What a bacterial excinuclease asks of an antibody: one design, changed step by step

The target is an excinuclease from the bacterium Kurthia zopfii, possibly just one domain of it: MNKRFKITKLDEQQNPTLTLEQCKEYFGTMPDFTYEDAFISKNKEGVTMTIKGDFFMWQIQDVSFPFRFFDGEIYVAVSHPIIMEKVQEIAGDLQAEFIEG
The starting binder is an antibody Fv, heavy chain (HC) then light chain (LC): VH: QVQLQQWGAGLLKPSETLSLTCGVYGESLDYYFYSWVRQPPGKRLEWIGEIFSNGKTNYHPSLKSRVTISLDMSKNQFSLNLTSVTAADTAVYFCARGSYSFRSFLGPWGQGTLVTVSS VL: DIQMTQSPSFVSASVGDRVTITCRASQGVFNSLAWYQQKPGKAPKLVIYAVSNLQSGVPSRFSGSGSGTEFTLTISSLQPEDFATYYCQHHRRYSSFGQGTKLEIK

Folding the sequences together gives this model.
């Protein structure tokens, strides 16, 4: 079962402050990421599903891992330790925190 | 213990194509990207470009029109082709491994190959 | 195009000395900053990655610090094997190295 993490930067009123524009600027300097306005996945029956949203797709070989921007925060499912290392890198670069959940 | 070993011709004439290969021994290519870096005699290190495990490349803009980096997953090898060489391309060429996390941080490196372009 | 400028270009020092080398980027590079040691005729060797993380097998007398556009490498007590050329490197969209700092025995 994959753990879920979020990358968040809260102001003194506990409001998330990351913006989509900041994320596009940051991830745009990283050649292993591609921005997509939709995510294509398969459910348990193998049916292809399309989910609209703001996705920064981290590409490794033939696999892509979505880092989803939503409502001031970045969400990612961590299925491998290398993804957790990438979460730590991104959080540090953005001067943000990472939290399970 | 991962090791990188490189080979290819070290003496070229102007207008020829530089071709080097780097073999990766002791692990698979799955979780790494690979780079070529060169160093002209007595000068700084110059980053040439990189290739990711999915075949995507990223080249320094000053060399992009002449550079091709290729990956052969079945042989655990990657290569550098630099076309239309001149004396300015004389350098020691290094291959190097990078991690997908904390990018741009290179190690281990190949042993280096001096490539001389005659005048 | 992010240019990396190191200072000083040369350091003449004795065993036991403390040495600090500075690297400046023309634009912010986040924490995408590494330090390498290179001896004559050899490939570079990674010393510090992500500004301040010590690479495995590197002695604890090496340390790194900085943020944004200004970064330092410090060697707290020089040993004979530390005399080499040191390079900083950034990697955002592309990568580049500083011009190097040659550390020589006094």
């Amino acid at each position: 079962m994959n753990k879920r993490f979020k990358i968040t930067k809260l102001d003194e009123q506990q409001n998330p402050t990351l913006t989509l524009e900041q994320c596009k600027e940051y991830f745009g300097t990283m050649p292993d990421f591609t921005y997509e306005d939709a995510f294509i996945s398969k459910n348990k029956e193998g049916v292809t599903m399309t989910i609209k949203g703001d996705f920064f797709m981290w590409q490794i070989q033939d696999v892509s891992f979505p880092f989803r921007f939503f409502d001031g925060e970045i969400y990612v499912a961590v299925s491998h330790p290398i993804i957790m290392e990438k979460v730590q890198e991104i959080a540090g670069d953005l001067q943000a925190e990472f939290i399970e959940g | 213990q991962v090791q990188l070993q490189q080979w290819g011709a070290g003496l070229l004439k102007p207008s020829e194509t530089l071709s080097l290969t780097c073999g990766v021994y002791g692990e698979s290519l799955d979780y790494y990207f690979y780079s070529w870096v060169r160093q002209p005699p007595g000068k700084r290190l110059e980053w040439i470009g990189e290739i990711f495990s999915n075949g995507k490349t990223n080249y320094h803009p000053s060399l992009k029109s002449r550079v091709t980096i290729s990956l052969d997953m079945s042989k655990n090898q990657f290569s550098l082709n630099l076309t239309s060489v001149t004396a300015a391309d004389t350098a020691v060429y290094f291959c190097a491994r990078g991690s997908y996390s904390f990018r741009s941080f290179l190690g281990p490196w190949g042993q280096g190959t001096l490539v001389t372009v005659s005048s | 195009d992010i240019q990396m400028t190191q200072s000083p270009s040369f350091v003449s020092a004795s065993v036991g000395d403390r040495v600090t080398i500075t690297c400046r980027a023309s634009q912010g590079v986040f924490n995408s900053l590494a330090w390498y040691q290179q001896k004559p005729g050899k490939a570079p060797k990674l010393v510090i990655y992500a500004v301040s993380n010590l690479q495995s097998g590197v002695p604890s007398r090496f340390s790194g610090s900085g943020s944004g556009t200004e970064f330092t490498l410090t060697i707290s007590s020089l040993q004979p094997e530390d005399f080499a050329t040191y390079y900083c490197q950034h990697h955002r969209r592309y990568s580049s190295f500083g011009q190097g700092t040659k550390l020589e025995i006094k």

Residues are numbered sequentially along each chain shown. The structures and the binding outcomes here all come from computation; none was measured.

The site combines the target's helices, strands and loops. In the starting model, HC Y31 packs against target H80 and I82, while HC D30, S53 and N54 lie along target Q61. HC Y100 packs on target W58 and I60, HC S101 hydrogen-bonds to target E85, and HC R103 packs on target P31. On the light chain, F30 packs on target Y26 and D93, N31 bonds to target D93 through its backbone, and R92 and R93 meet target T29. Each design below is compared with the running best, which at first is the starting design.

Does LC F30→V / R92→F improve binding, or is it a liability? It's a liability, by prediction: the design ranks worse, and the start stays the running best. LC F30 had packed on target Y26 and D93, and LC R92 on target T29. Neither replacement settles into a placement the model trusts. Valine is smaller than phenylalanine and not aromatic, which may cost contact with Y26, but the two changes can't be separated.

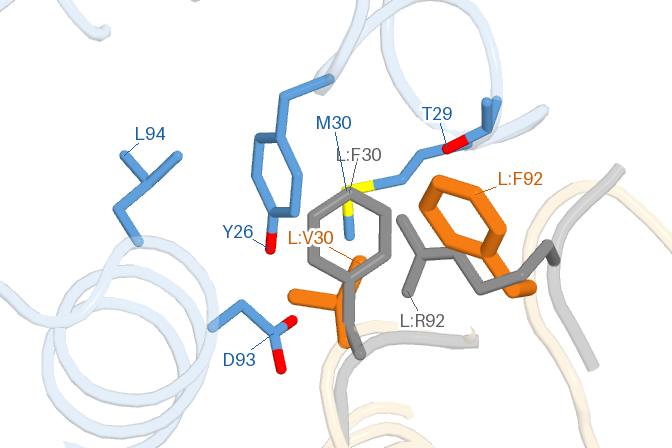
LC F30→V / R92→F laid onto the earlier design's pose, near target Y26, T29 and D93, with old side chains gray, new ones orange and target residues blue. Dashes in these pictures mark polar contacts in a single prediction; the text follows the consensus of the predictions, so the two can differ.

Would HC Y100→K / R103→I help or hurt the interaction with the target? Hurt, and the predicted loss is large; neither change is kept. HC Y100 had packed on target W58 and I60, with its backbone bonded to target K86. HC R103 had packed on target P31, with its backbone bonded to target E89. The new model places neither residue reliably. One likely problem is lysine's charge against the greasy W58 and I60.

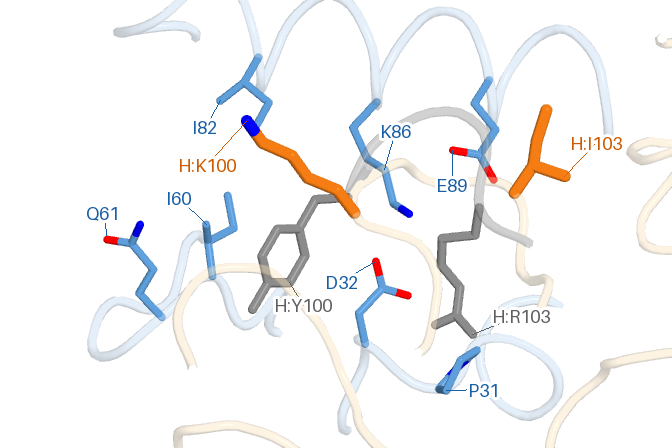
HC Y100→K / R103→I, shown with target P31, I60, K86 and E89.

Can you tell me, please, whether binding to the target gets worse or better with the HC N54→D variant? Most likely neither: it is predicted to be about level with the running best, and it isn't carried forward. HC N54 packs on target Q61, and D54 does the same. The two side chains are nearly the same size, which probably explains the tie.

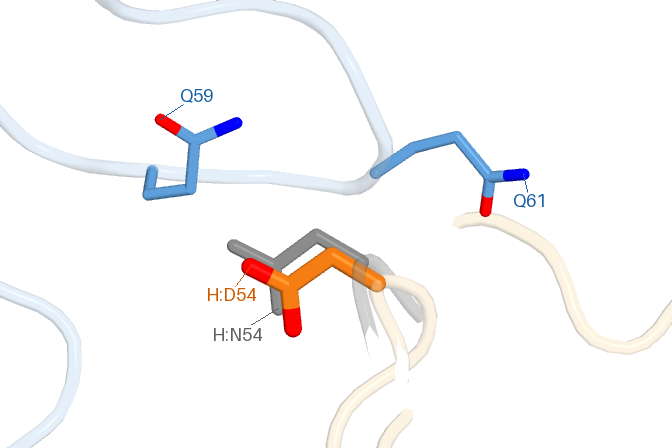
HC N54→D beside target Q59 and Q61.

Does LC R92→K improve binding, or is it a liability? Neither; the prediction is neutral, and R92 stays. Lysine keeps both the positive charge and the packing on target T29. The model also gains heavy-chain contacts: K56 hydrogen-bonds to target T34, and R103 hydrogen-bonds to target T29 and packs on target M30. The contacts don't explain why these gains bring no predicted benefit.

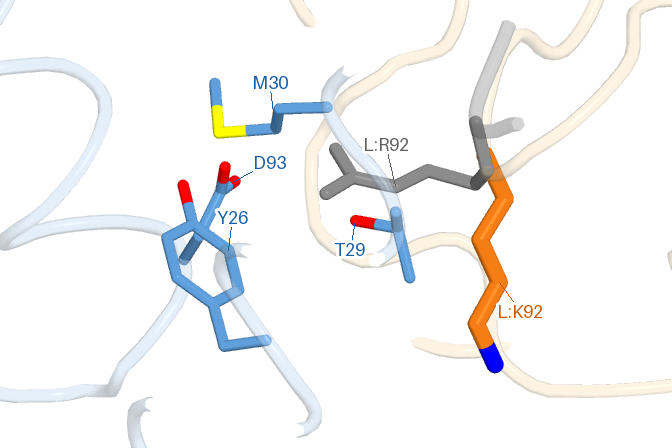
LC R92→K, with target Y26, T29, M30 and D93 drawn.

Would HC S101→R help or hurt the interaction with the target? Hurt, badly, according to the prediction, so S101 stays. The serine side chain had hydrogen-bonded to target E85 and to the backbone of target I82. Arginine might seem a good partner for an acid, yet its position can't be modelled with confidence. It is far larger than serine, and there may be no room for it.

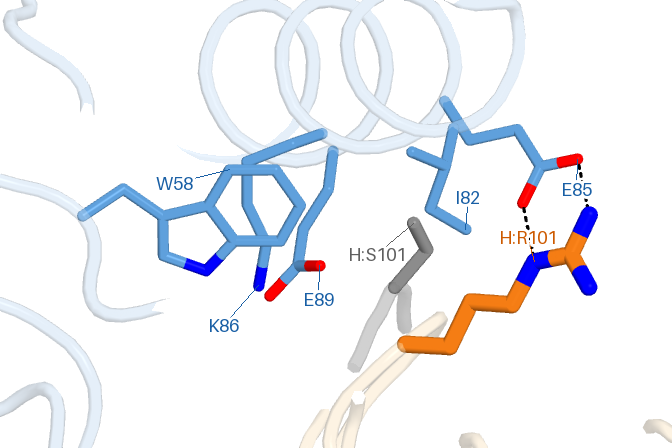
HC S101→R, with target I82, E85, K86 and E89 drawn.

Can you tell me, please, whether binding to the target gets worse or better with the LC F30→I / R92→S variant? Worse, most likely, and by a wide margin; the running best is unchanged. The packing of LC F30 on target Y26 and D93, and of LC R92 on target T29, gives way to two uncertain placements. Isoleucine is greasy but not aromatic, and serine is short and uncharged. Either change could be responsible.

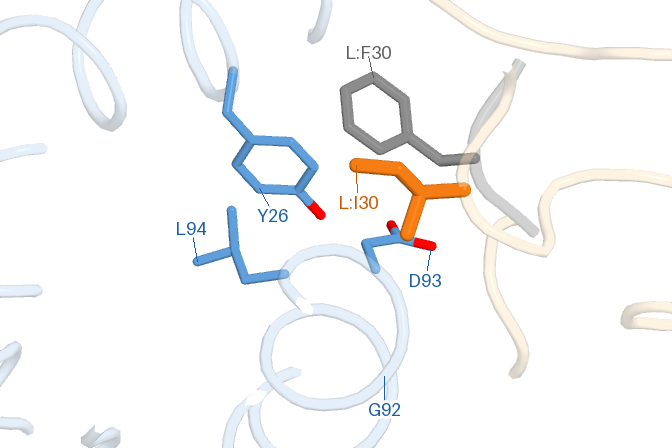
LC F30→I laid onto the earlier design's pose, near target Y26, G92 and D93.

Does HC Y31→W / LC F30→S improve binding, or is it a liability? It's a liability, with a large predicted drop, and both changes are discarded. HC Y31 had packed on target H80 and I82, and LC F30 on target Y26 and D93. Both new residues are poorly defined in the model. Serine is too small to replace phenylalanine's packing, which may be part of the trouble; the effect of tryptophan can't be isolated.

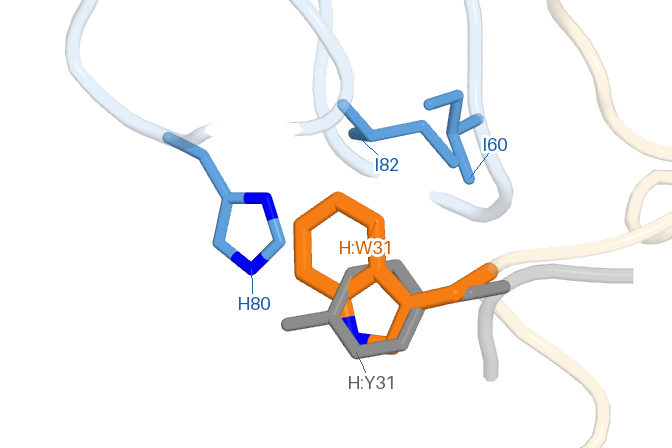
HC Y31→W, shown with target I60, H80 and I82.

Would HC D30→N / R103→P help or hurt the interaction with the target? Hurt, with a large predicted loss, so the running best stands. HC D30 had packed on target Q61. HC R103 had packed on target P31, with a backbone hydrogen bond to target E89. Neither new residue has a dependable position. Proline lacks arginine's long, charged side chain, a plausible cause, though D30→N may contribute.

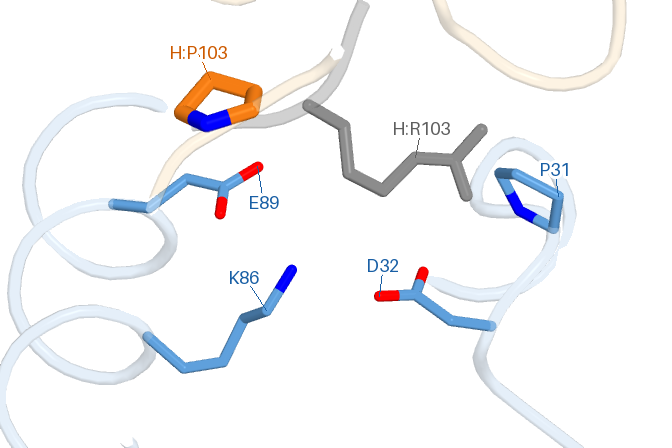
HC R103→P, with target P31, D32, K86 and E89 drawn.

Can you tell me, please, whether binding to the target gets worse or better with the HC Y100→R / LC N31→D variant? Worse, most likely, and far worse; neither change is kept. HC Y100 had packed on target W58 and I60, while the backbone of LC N31 had bonded to target D93. The model is unsure of both replacements. Aspartate brings a negative charge close to the negative D93, and arginine brings a charge to a greasy patch, so either may be at fault.

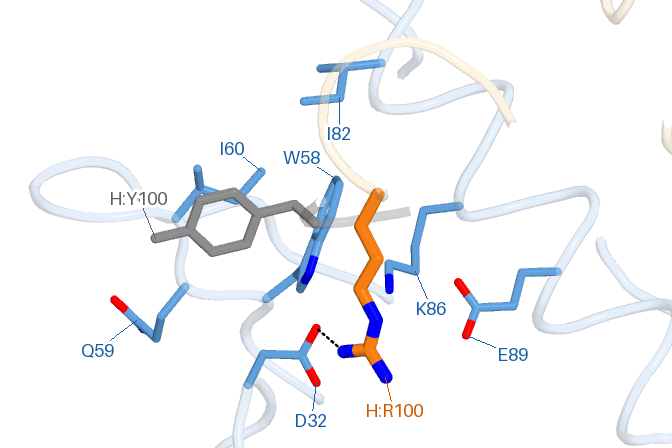
HC Y100→R, shown with target W58, I60, K86 and E89.

Does HC N54→L / Y100→S improve binding, or is it a liability? It's a liability: the predicted loss is large, and the running best remains. HC N54 had packed on target Q61, and HC Y100 on target W58 and I60. The model can't place either new side chain firmly. Serine is small and polar, so it probably covers little of the greasy patch, but the pairing leaves leucine's share unknown.

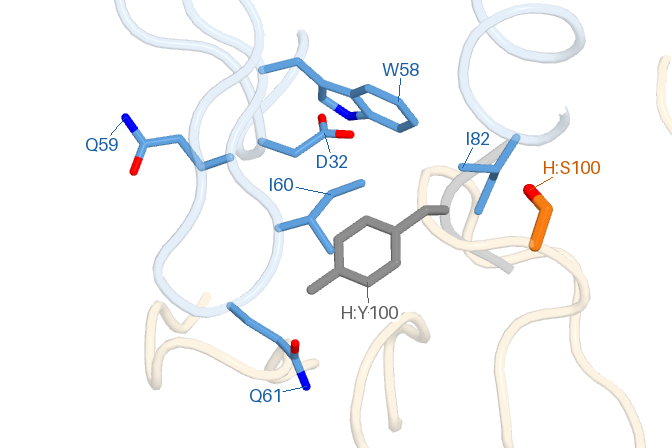
HC Y100→S laid onto the earlier design's pose, near target W58, I60 and I82.

Would HC R103→V / LC N31→H help or hurt the interaction with the target? Hurt, and severely, by prediction; both original residues stay. HC R103 had packed on target P31 and bonded to target E89 through its backbone, and LC N31 had made its backbone bond to target D93. Both contacts become uncertain. Valine has neither the length nor the charge of arginine, which may matter here, though histidine could be the cause instead.

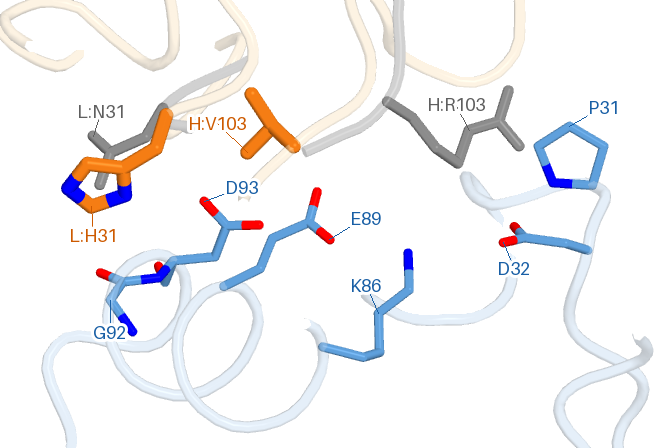
HC R103→V / LC N31→H laid onto the earlier design's pose, near target P31, E89, G92 and D93.

Can you tell me, please, whether binding to the target gets worse or better with the HC Y100→L / LC F30→Y variant? Better, most likely, and by a large step; both changes carry forward into a new running best. HC L100 still packs on target I60 and keeps the backbone bond to target K86, though it gives up W58. LC Y30 still packs on target Y26 and D93. Elsewhere, HC K56 gains a hydrogen bond to target T34, and HC R103 packs on target M30. Leucine stays greasy and tyrosine stays aromatic, which may be why both are tolerated, but the gain can't be divided between them.

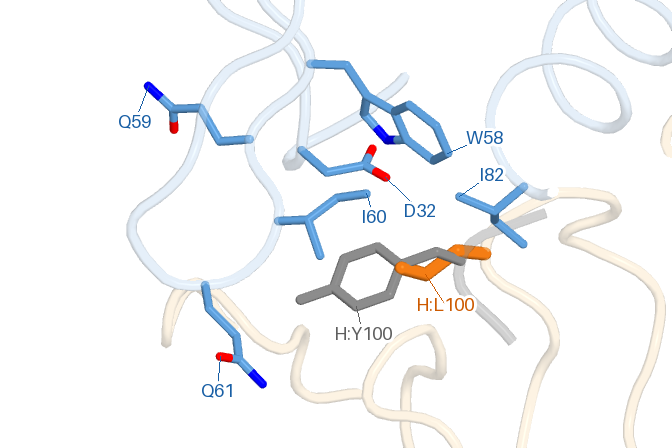
HC Y100→L, with target W58, I60 and I82 drawn.

Does LC S32→K improve binding, or is it a liability? It improves binding, by prediction, and K32 joins the running best. LC S32 had only grazed target D93. K32 packs on target M30 and D93 and forms salt bridges with target E89 and D93. The opposite charges probably outweigh two side-chain hydrogen bonds lost elsewhere, from HC R103 to the backbone of target T29 and from LC R93 to the backbone of target G28.

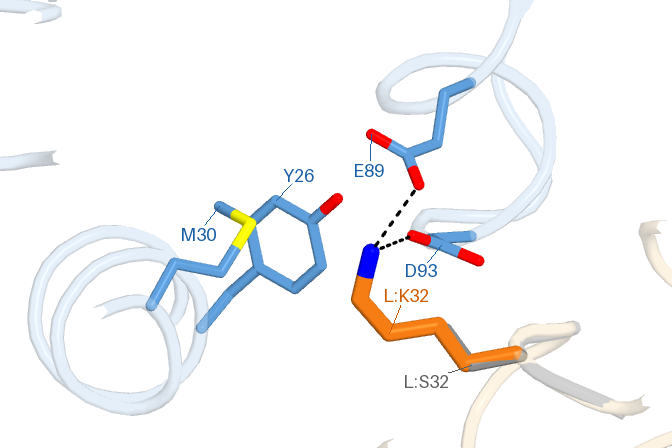
LC S32→K, shown with target M30, E89 and D93.

Would HC D30→L / LC R93→K help or hurt the interaction with the target? Help, the model predicts, and both changes are carried forward. HC D30 had made only slight contact with target I60 and Q61; L30 packs on both. LC K93 keeps the packing on target T29 and adds a backbone-to-backbone hydrogen bond there. HC N54 now packs on target Q61, while HC K56 loses target P31. Greasy leucine suits I60 better than a charged aspartate, a likely contribution, though the pair was tested together.

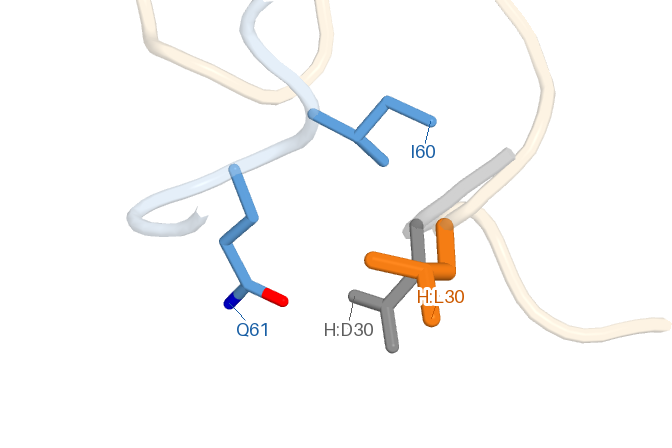
HC D30→L beside target I60 and Q61.

Can you tell me, please, whether binding to the target gets worse or better with the HC S53→F / LC N31→W variant? Worse, most likely, and far worse, so neither is kept. HC F53 packs on target Q61 but loses serine's hydrogen bond to that residue's backbone. LC W31 packs on target G92 and D93 and keeps its backbone bond to D93, but loses asparagine's side-chain bond to the backbone of G92. Contacts from HC N54, LC R92 and LC K93 vanish too. Two bulky side chains may be disturbing their surroundings.

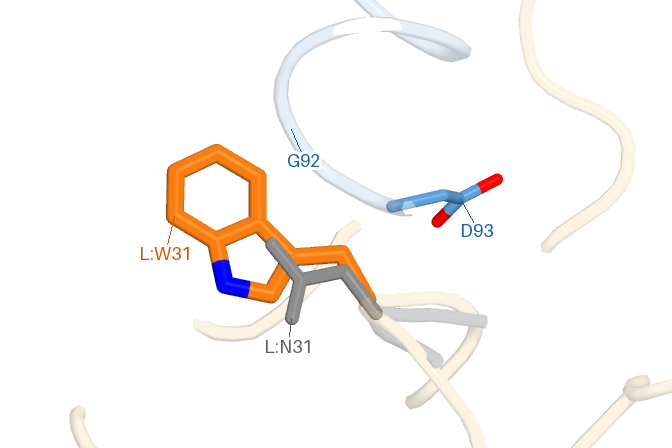
LC N31→W beside target G92 and D93.

Does LC Y30→H improve binding, or is it a liability? It's a liability, with a large predicted loss, and Y30 stays. Tyrosine had packed on target Y26 and D93; histidine finds no reliable position. This change was made alone, so the loss belongs to it. Histidine's ring is smaller and more polar, which may weaken the packing.

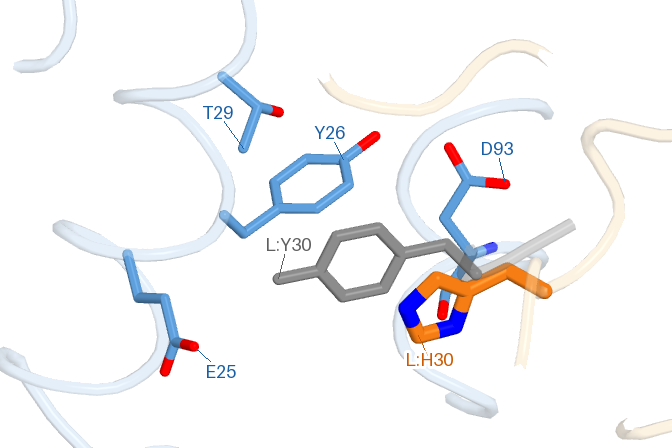
LC Y30→H, with target E25, Y26, T29 and D93 drawn.

Would HC Y31→Q / L100→Y help or hurt the interaction with the target? Hurt, by prediction, so the running best keeps Y31 and L100. HC Y31 had packed on target I60, H80 and I82 and hydrogen-bonded to H80; Q31 merely grazes target Q61. HC Y100 regains target W58 and keeps I60 and the backbone bond to K86. HC L30 loses I60, and HC N54 loses a hydrogen bond to target Q59. Losing tyrosine's aromatic ring at position 31 is a likely cause, but not an isolated one.

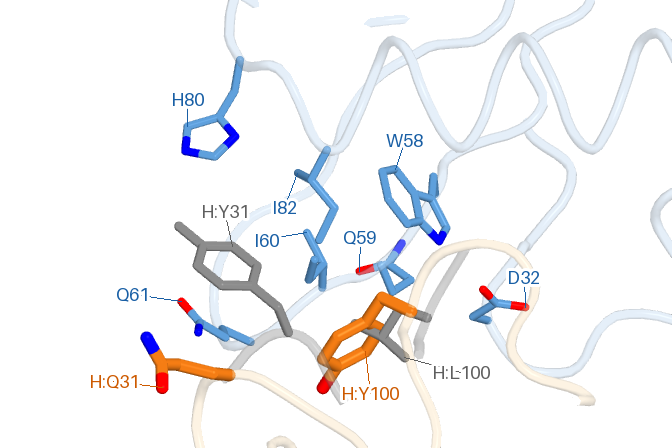
HC Y31→Q / L100→Y, shown with target W58, I60, H80 and I82.

The overall best is therefore the design carrying HC D30→L / Y100→L and LC F30→Y / S32→K / R93→K, predicted to bind far better than the start: VH: QVQLQQWGAGLLKPSETLSLTCGVYGESLLYYFYSWVRQPPGKRLEWIGEIFSNGKTNYHPSLKSRVTISLDMSKNQFSLNLTSVTAADTAVYFCARGSLSFRSFLGPWGQGTLVTVSS VL: DIQMTQSPSFVSASVGDRVTITCRASQGVYNKLAWYQQKPGKAPKLVIYAVSNLQSGVPSRFSGSGSGTEFTLTISSLQPEDFATYYCQHHRKYSSFGQGTKLEIK

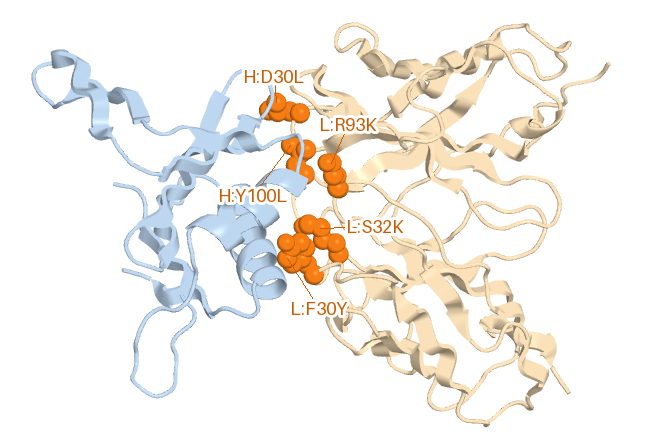
The whole final complex, with the target pale blue, the binder pale orange and the side chains that differ from the start as orange spheres.

What does this target want from a binder? On the heavy chain, the predictions favor greasy or aromatic side chains facing target I60, H80 and I82: leucine at 30 and 100, and tyrosine at 31. At 100, lysine, arginine and serine all sit in losing designs, though each had a partner change. Small polar residues are favored at 53 and 101; arginine at 101 fails on its own. Position 54 accepts asparagine or aspartate equally. Arginine is the safer choice at 103, since isoleucine, valine and proline all appear in losing designs, again never alone.

On the light chain, the predictions favor a large aromatic residue at 30, against target Y26. Tyrosine is in the best design, histidine fails alone, and valine, isoleucine and serine fail in company. Lysine at 32 has the clearest support, because it was tested alone and meets the acidic E89 and D93. A positive residue suits 92, where arginine and lysine tie, and lysine at 93 is part of a winning pair. Asparagine is best left at 31, with the same caution about paired changes. Above all, avoid putting charge on the greasy patch, or bulk where a small residue already fits.